# Supplementary Note: Sequence Changes in a Minibinder Modelled Against GCN1

The target is translational activator GCN1 from *Dreissena polymorpha*, in a stretch that may be one domain of it.

Target sequence: MFYADSLIPTVKKALCDPLPEVREAAASTFDSLHGNIGQRALDDILPDLLSRLGDNSEQSEHALDGLTQVMIVKSRIVLPYLVPQVQWEGVI

Starting binder, a minibinder of 68 residues: SKKRFLELPKIILQILLKKAPGIDADELKSFIKEIDKAIDNADDIDEEEFKRLFKEFKKIATKYVKYL

Predicted structure:
């Protein structure tokens, strides 16, 4: 259907969808995408999702949930990637 | 704003508490409680307290992610 790299924009958008079932399905798709293209799934999706947490809107809450779903489905891969990138700079 | 930035570390620690074997559960639970207090008082936290919390978070989380 799609080349794996053409799916990245769709997964990024769906992880922040207003509907929680869409965010959950996007996390499952992320899991499959990582199995197919490896590190690119992390590099192309997770930093964007982290940056969306800074928005002062309901989109930031959707992004936090999408990120949570991704952390749950692929903890062993995602958490070691994210932990070094969690930081306080830019908050104050 | 400040609450959102503390919610991510809390979620990460909660996942570690459930999934990482060989952890000091009392250490994690105690630090999660500390983060919860910070979330409740987020408007009163200055830059130095944020820096301390995130430094401690990275120390604890880095230690435990390798056990996943």
């Amino acid at each position: 259907m799609f080349y794996a790299d053409s799916l990245i924009p769709t997964v990024k958008k769906a992880l922040c969808d207003p509907l929680p079932e869409v965010r959950e399905a996007a996390a499952s798709t992320f899991d499959s995408l990582h199995g197919n293209i490896g590190q690119r799934a992390l590099d192309d999706i997770l930093p964007d999702l982290l940056s969306r947490l800074g928005d002062n809107s309901e989109q930031s809450e959707h992004a936090l949930d999408g990120l949570t779903q991704v952390m749950i489905v692929k903890s062993r891969i995602v958490l070691p990637y994210l932990v070094p990138q969690v930081q306080w700079e830019g908050v104050i | 704003s400040k609450k959102r930035f503390l919610e991510l570390p809390k979620i990460i620690l909660q996942i570690l508490l459930k999934k990482a074997p060989g952890i000091d559960a009392d250490e994690l639970k105690s630090f999660i409680k500390e983060i919860d207090k910070a979330i409740d008082n987020a408007d009163d936290i200055d830059e130095e307290e944020f820096k301390r919390l995130f430094k401690e978070f990275k120390k604890i989380a880095t230690k435990y992610v390798k056990y996943l």

Nothing here was measured: the structures were computed, and effects on binding were judged from those models and how well their interfaces rated.

## Helix 1, helix 3 and the C-terminus

Step 1 introduced R4P/K19P/F54N into the starting design, the first parent sequence. The combination was predicted to be tolerated, with binding about unchanged, and the parent sequence was kept. In helix 1 of the binder, Arg4 had hydrogen-bonded to the target's Ser60, and Lys19 to Ser75 and the backbone of Ile72. Pro4 kept only marginal contacts and Pro19 no lasting one. In helix 3, Phe54 had lain against Val86, Gln87 and Trp88; Asn54 kept Trp88 alone. Proline's side chain cannot hydrogen-bond, which fits the lost bonds, but the contacts do not explain why binding held up.

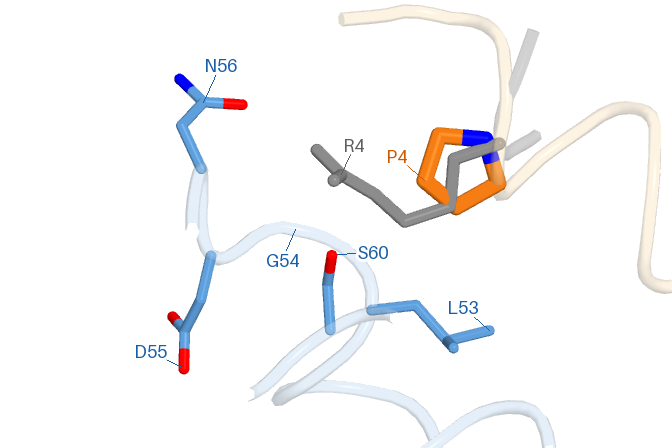
Close-up of R4P, with the old side chain in gray, the new one in orange and target residues Leu53, Gly54, Asp55, Asn56 and Ser60 in blue. These views use one predicted model apiece and draw its polar contacts as dashes; the description keeps to bonds found in a majority of the models.

Step 2 placed S1D/E7Q/L68G in the same parent sequence. This was predicted to impair binding severely, and the mutations were dropped. At the N-terminus, Ser1 had grazed the target's Asn56, while Asp1 grazed Gly54. Gln7, in helix 1, still touched Leu64 as Glu7 had. The clearest change was at the C-terminus: Leu68 had covered Ser75, Arg76 and Leu79, whereas Gly68 offered only a hydrogen bond from its own backbone to Arg76. Glycine has no side chain to cover a nonpolar surface, a likely but unisolated part of the loss.

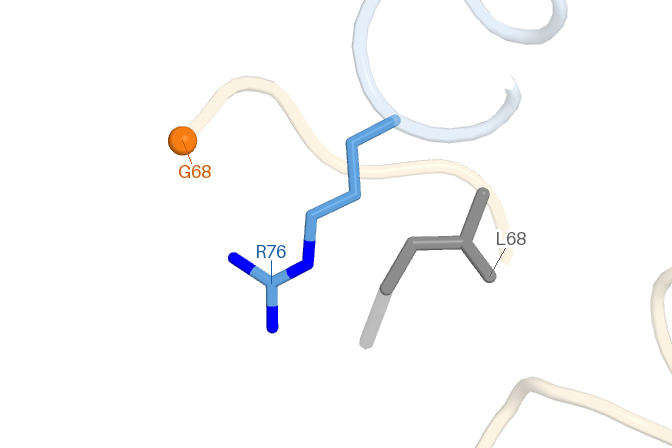
Close-up of L68G near the target's Arg76, with the old binder laid onto the new pose.

## The Pro84–Val86 turn and its surroundings

Step 3 tested E47T/K58R/L68Y, again in the starting design. The triple mutant was expected to reduce affinity, and the parent sequence stayed. In helix 3, Glu47 had touched the target's Trp88 and Ile92; Thr47 kept only Trp88. Lys58 had hydrogen-bonded to the backbone of Pro84 and Val86, but Arg58 held only the Val86 bond, while also touching Gln87. Tyr68 gained a hydrogen bond to Ser75 and lost Leu79. Tyrosine is more polar than leucine, which may suit Leu79 less well, though the three effects cannot be separated.

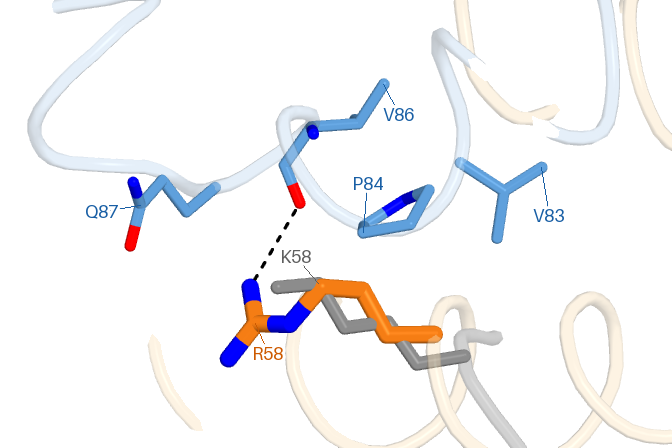
Close-up of K58R beside the target's Val83, Pro84, Val86 and Gln87.

Step 4 combined R4E/L8H/K58E in that parent sequence. It was predicted to be damaging and was not carried forward. The binder took up a different pose, in which Glu4 had no lasting contact. Leu8, in helix 1, had sat among the target's Leu53, Leu64, Leu67, Met71 and Val86; His8 instead met Leu50 and Leu82, with a hydrogen bond to the backbone of Leu82. Glu58 lost both backbone bonds and kept only contact with Val86. Reversing the charge at positions 4 and 58 and adding polarity at 8 may together have disfavored the original pose.

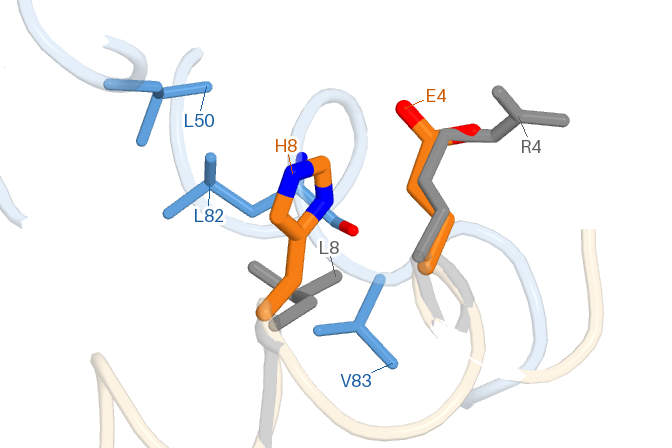
Close-up of L8H and R4E near the target's Leu50, Leu82 and Val83, with the old binder laid onto the new pose.

Step 5 made K2M/F50I/K58L, still from the starting design. The change was predicted to diminish binding sharply, so the parent sequence remained. The model placed the variant too uncertainly for its new contacts to be read. Before mutation, Lys2 in helix 1 had grazed the target's Val91, Phe50 in helix 3 had rested on Val91 and Ile92, and Lys58 had bonded to the turn. Leucine's side chain cannot hydrogen-bond, so the Lys58 bonds could not have been replaced in kind; whether that caused the drop is unknown.

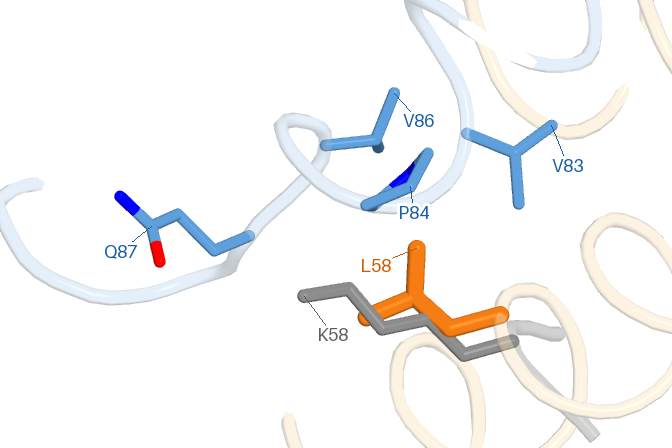
Close-up of K58L near the target's Val83, Pro84, Val86 and Gln87, with the variant laid onto the earlier design's pose.

## The nonpolar face of helix 1

Step 6 brought in L8M/F54L/V65W. Binding was expected to be hurt badly, and the parent sequence was retained. Met8 still met the target's Leu53, Leu67 and Val86 and reached Leu50, but left Leu64 and Met71. Leu54 lost Val86 while keeping Gln87 and Trp88. Near the end of helix 3, Trp65 kept Leu79 and Pro80 and added Val83 and Pro84. Meanwhile Ile15 in helix 1 lost Ile72 and Leu79. Tryptophan's bulk may have disturbed the surrounding fit, but the contacts, several of them gained, do not account for so large a fall.

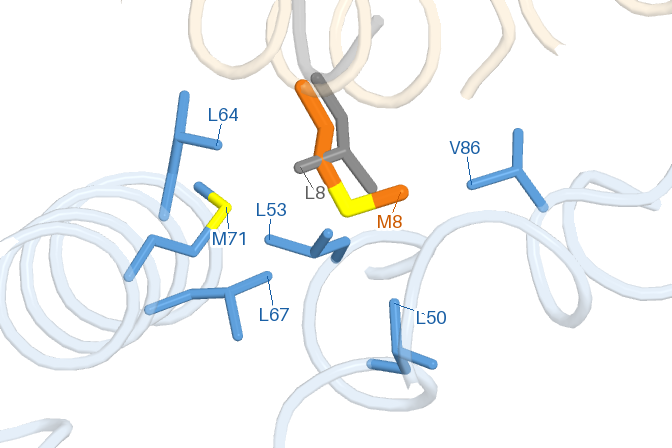
Close-up of L8M among the target's Leu50, Leu53, Leu64, Leu67, Met71 and Val86.

Step 7 examined I15R/E47D/K51M in the starting design. The outcome was predicted to be strongly damaging, and none of the mutations was kept. Ile15 had faced the target's Met71, Ile72 and Leu79, while Glu47 and Lys51 of helix 3 had both touched Trp88, Glu47 also reaching Ile92. No dependable placement emerged for the variant, so its contacts are unknown. Arginine brought charge to a nonpolar site, a possible cost in this combination, but the cause stays open.

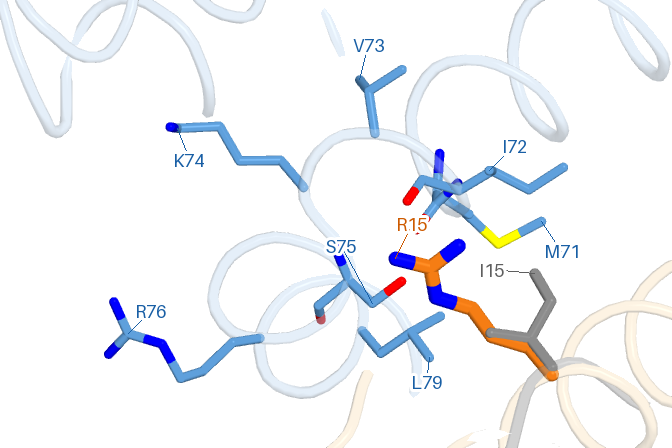
Close-up of I15R around the target's Met71 to Arg76 and Leu79, with the variant laid onto the earlier design's pose.

## Position 58 and the neighboring helix 3 face

Step 8 applied F5S/K58H/K63R to the starting design. The trio was predicted to improve binding and became the new parent sequence. Ser5, in helix 1, kept the target's Val91 but lost Gly54. His58 hydrogen-bonded to the backbone of Val83 and Val86, where Lys58 had used Pro84 and Val86, and still lay against Pro84 and Val86. Residue 63 of helix 3 had no lasting contact before or after. Elsewhere, Ser1 gained hydrogen bonds to Gly54 and Asn56, and Phe50 gained Trp88. Histidine's compact polar ring may suit the turn, though no variant isolates it.

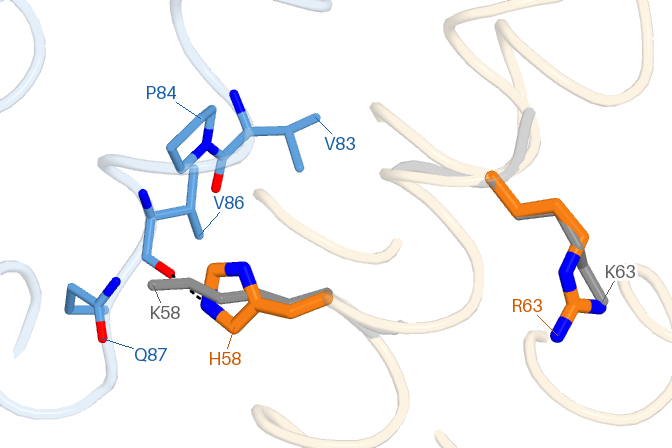
Close-up of K58H and K63R near the target's Val83, Pro84, Val86 and Gln87.

Step 9 put E7K/L8I/H58L into the new parent sequence. It was expected to reduce affinity greatly, and the parent stood. Glu7 had only grazed the target's Leu64, Leu8 had filled the space by Leu64, Leu67, Met71 and Val86, and His58 had bonded to the turn. The modelled variant was too uncertain to show what replaced these contacts. Leucine at 58 again removed any side-chain hydrogen bond, a plausible contribution alongside the altered shape at 8 and the reversed charge at 7.

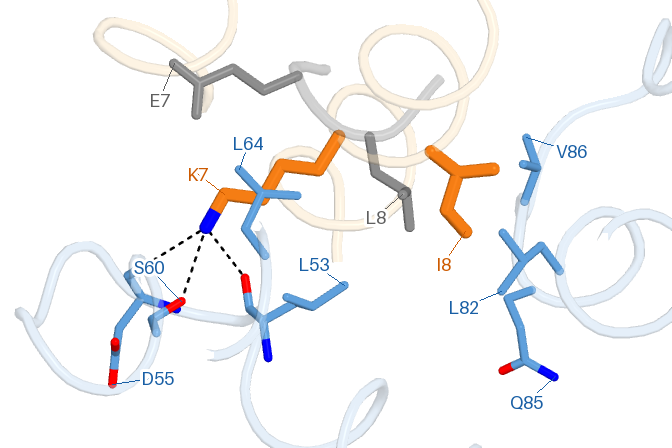
Close-up of L8I and E7K near the target's Leu53, Asp55, Ser60, Leu64, Leu82, Gln85 and Val86.

Step 10 tried F57R/H58R/A61V, all in helix 3. These were predicted to impair binding heavily, and the parent sequence was unchanged. Phe57 had lain against the target's Val83 and Val86; Arg57 made no lasting contact. Arg58 bonded to the backbone of Pro84, touched Trp88 and formed a salt bridge with Glu89, but gave up the bonds to Val83 and Val86. Val61 kept Ala61's contact with Val83 and added Trp88. Replacing a nonpolar ring with a charged chain at 57 probably cost more than the salt bridge returned.

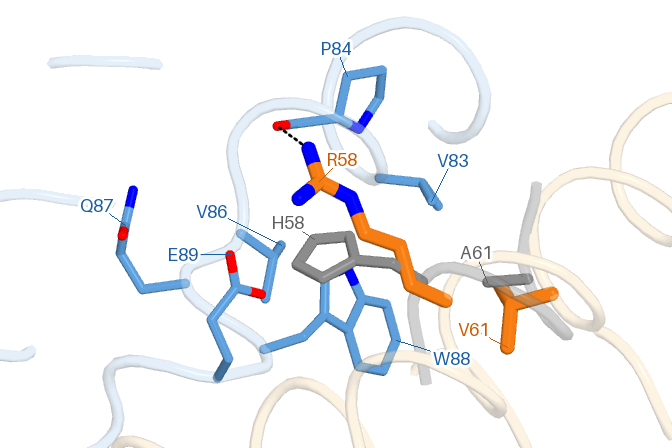
Close-up of H58R and A61V near the target's Val83, Pro84, Val86, Gln87, Trp88 and Glu89.

## Trp88 and the far end of helix 1

Step 11 introduced K19R/A42V/F50Y into the parent from step 8. Binding was predicted to be about the same, and the parent sequence was left as it was. Arg19 preserved the hydrogen bonds to the target's Ser75 and the backbone of Ile72, and also lay against Ile72. Residue 42, in helix 2, touched nothing either way. Tyr50 kept Phe50's contacts with Trp88 and Ile92 and added Val91. Lysine and arginine share a positive charge, which may explain why position 19 changed so little.

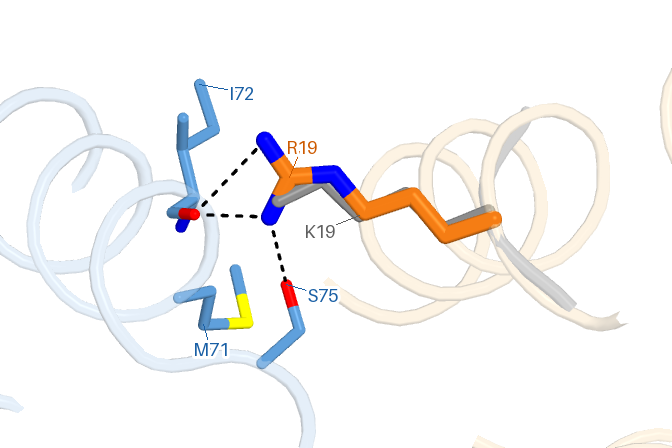
Close-up of K19R beside the target's Met71, Ile72 and Ser75.

Step 12 tested S1H/F50W/L68W. The set was expected to hurt binding and was discarded. His1 lost Ser1's hydrogen bonds to the target's Gly54 and Asn56, only grazing both residues. Trp50 still met Trp88 and Ile92, and Trp68 held Ser75, Arg76 and Leu79 while its backbone bonded to Arg76. Contacts at 50 and 68 therefore do not explain the decline; the greater size of tryptophan may have strained the fit.

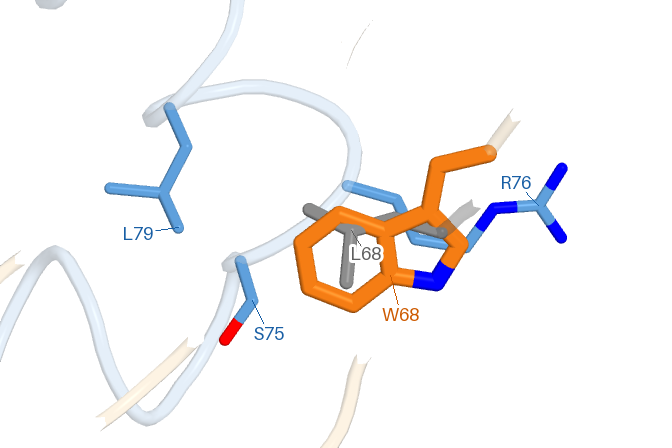
Close-up of L68W near the target's Ser75, Arg76 and Leu79.

Step 13 carried I15R/K19L/E47S. It was predicted to be tolerated, without a clear gain, so the parent sequence was kept. Arg15 stayed against the target's Ile72 and Leu79, left Met71 and hydrogen-bonded to Ser75. Leu19 lost both of Lys19's bonds, and Ser47 lost Trp88. The new bond from Arg15 may have offset the one to Ser75 that Lys19 gave up.

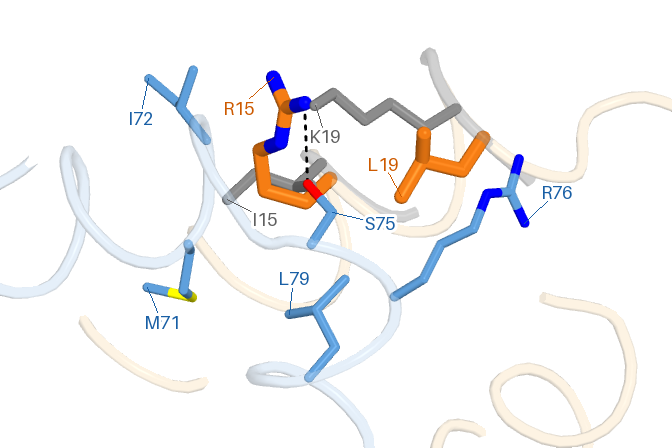
Close-up of I15R and K19L near the target's Met71, Ile72, Ser75, Arg76 and Leu79.

Step 14 joined E7Q/D36E/F50Y in the step 8 parent. The combination was predicted to boost binding and became the parent sequence. Gln7 grazed the target's Leu64 just as Glu7 had, and residue 36 of helix 2 had no lasting contact in either form. Tyr50 lay against Trp88 and hydrogen-bonded to its backbone, giving up Ile92. Ser1 lost its hydrogen bonds, and Ser5 lost Val91. Tyrosine can pair an aromatic surface with a hydrogen bond, a plausible advantage here, but the gain belongs to the trio.

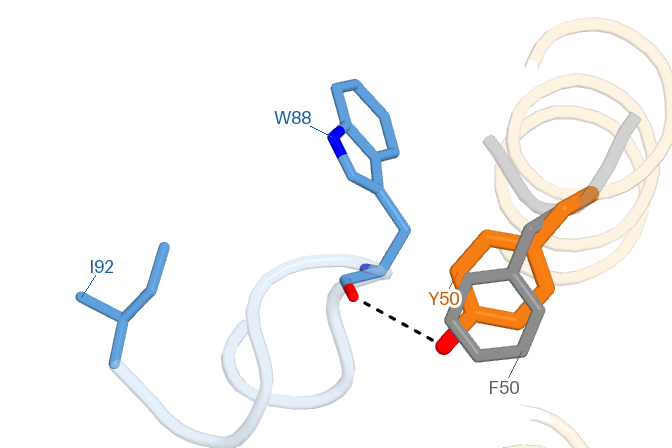
Close-up of F50Y beside the target's Trp88 and Ile92.

## Helix 1 and the Trp88 contacts of helix 3

Step 15 added K3R/K19R/E56I to the step 14 parent. Little change in binding was predicted, and the parent sequence remained. Residues 3 and 56, in helices 1 and 3, lacked lasting target contacts before and after. Arg19 repeated Lys19's bonds to the target's Ser75 and the backbone of Ile72, and its contact with Ile72, as its like charge might suggest.

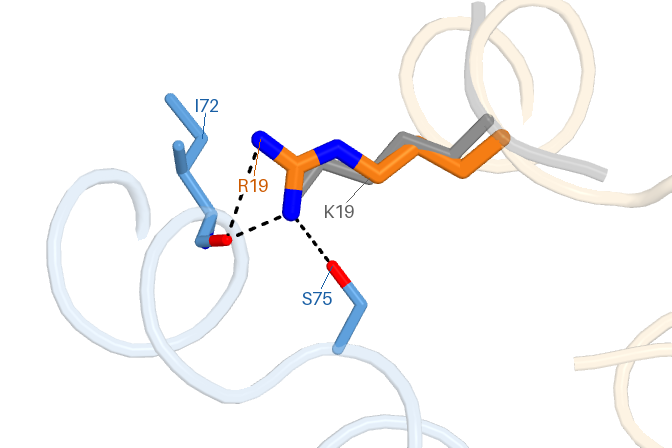
Close-up of K19R beside the target's Ile72 and Ser75.

Step 16 altered helix 3 through F54M/K55R/V65I. This was predicted to diminish binding, and the parent sequence was retained. Met54 kept the target's Trp88 but lost Val86 and Gln87. Arg55 lost Lys55's contact with Trp88, and Ile65 kept Pro80 but not Leu79. The combined loss of nonpolar contact is a reasonable explanation, without showing which mutation mattered most.

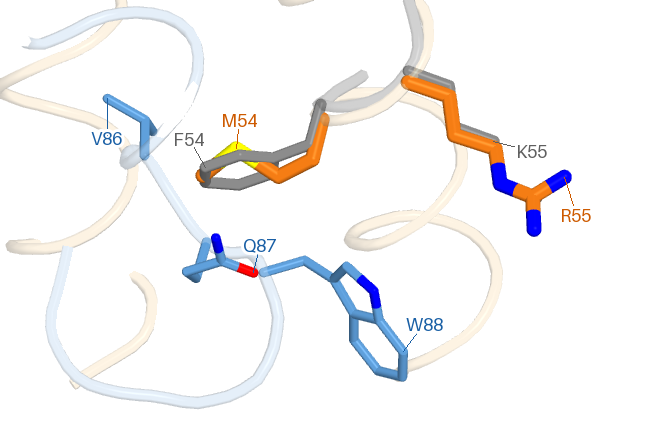
Close-up of F54M and K55R near the target's Val86, Gln87 and Trp88.

Step 17 made L8N/L16F/K51R. The triple mutant was predicted to be damaging and was not adopted. Asn8 abandoned the target's Leu67, Met71 and Val86 for Ile92. Further along helix 1, Phe16 kept Leu79 and added Val83, while Arg51 in helix 3 still touched Trp88. Polar asparagine is poorly matched to the nonpolar site Leu8 had filled, a likely contributor to the loss.

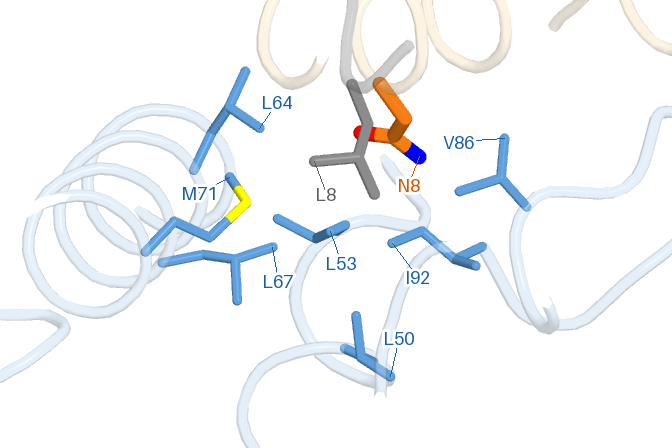
Close-up of L8N near the target's Leu50, Leu53, Leu64, Leu67, Met71, Val86 and Ile92.

## The complete interface

The best design overall was the step 14 parent, carrying F5S/E7Q/D36E/F50Y/K58H/K63R relative to the start, over which it was predicted to improve binding.

Final sequence: SKKRSLQLPKIILQILLKKAPGIDADELKSFIKEIEKAIDNADDIDEEEYKRLFKEFHKIATRYVKYL

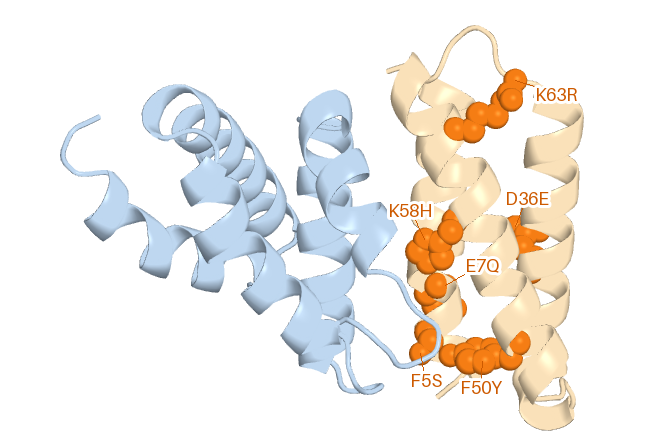
The whole final complex, with the target in pale blue, the binder in pale orange and the side chains that differ from the start as orange spheres.

## What this target wants from a binder

The predictions favor a nonpolar helix 1 face, with Leu8 against the target's Leu67, Met71 and Val86. Histidine, methionine, isoleucine and asparagine at 8 all appeared in losing combinations, so leucine is the safest choice, although none was tested alone. Position 15 is less clear: arginine accompanied a severe loss once and was tolerated once.

On helix 3, position 58 favors a side chain that hydrogen-bonds to the backbone of the Val83–Val86 turn. Histidine came with a gain; arginine, glutamate and leucine came with losses. Position 50 favors an aromatic ring against Trp88, with tyrosine tolerated once and part of a gain once, while tryptophan and isoleucine fell in losing sets. Phe57 is best kept nonpolar, on the evidence of one combination. Phe54 is less certain, since asparagine was tolerated but leucine and methionine accompanied losses.

At the C-terminus, Leu68 is the cautious choice, as glycine, tyrosine and tryptophan all came with losses. Position 19 is forgiving: arginine, leucine and even proline were tolerated in their combinations. What to avoid, then, is polarity at 8, a lost hydrogen bond at 58 and charge at 57, each a modelled preference that awaits single mutations and experiment.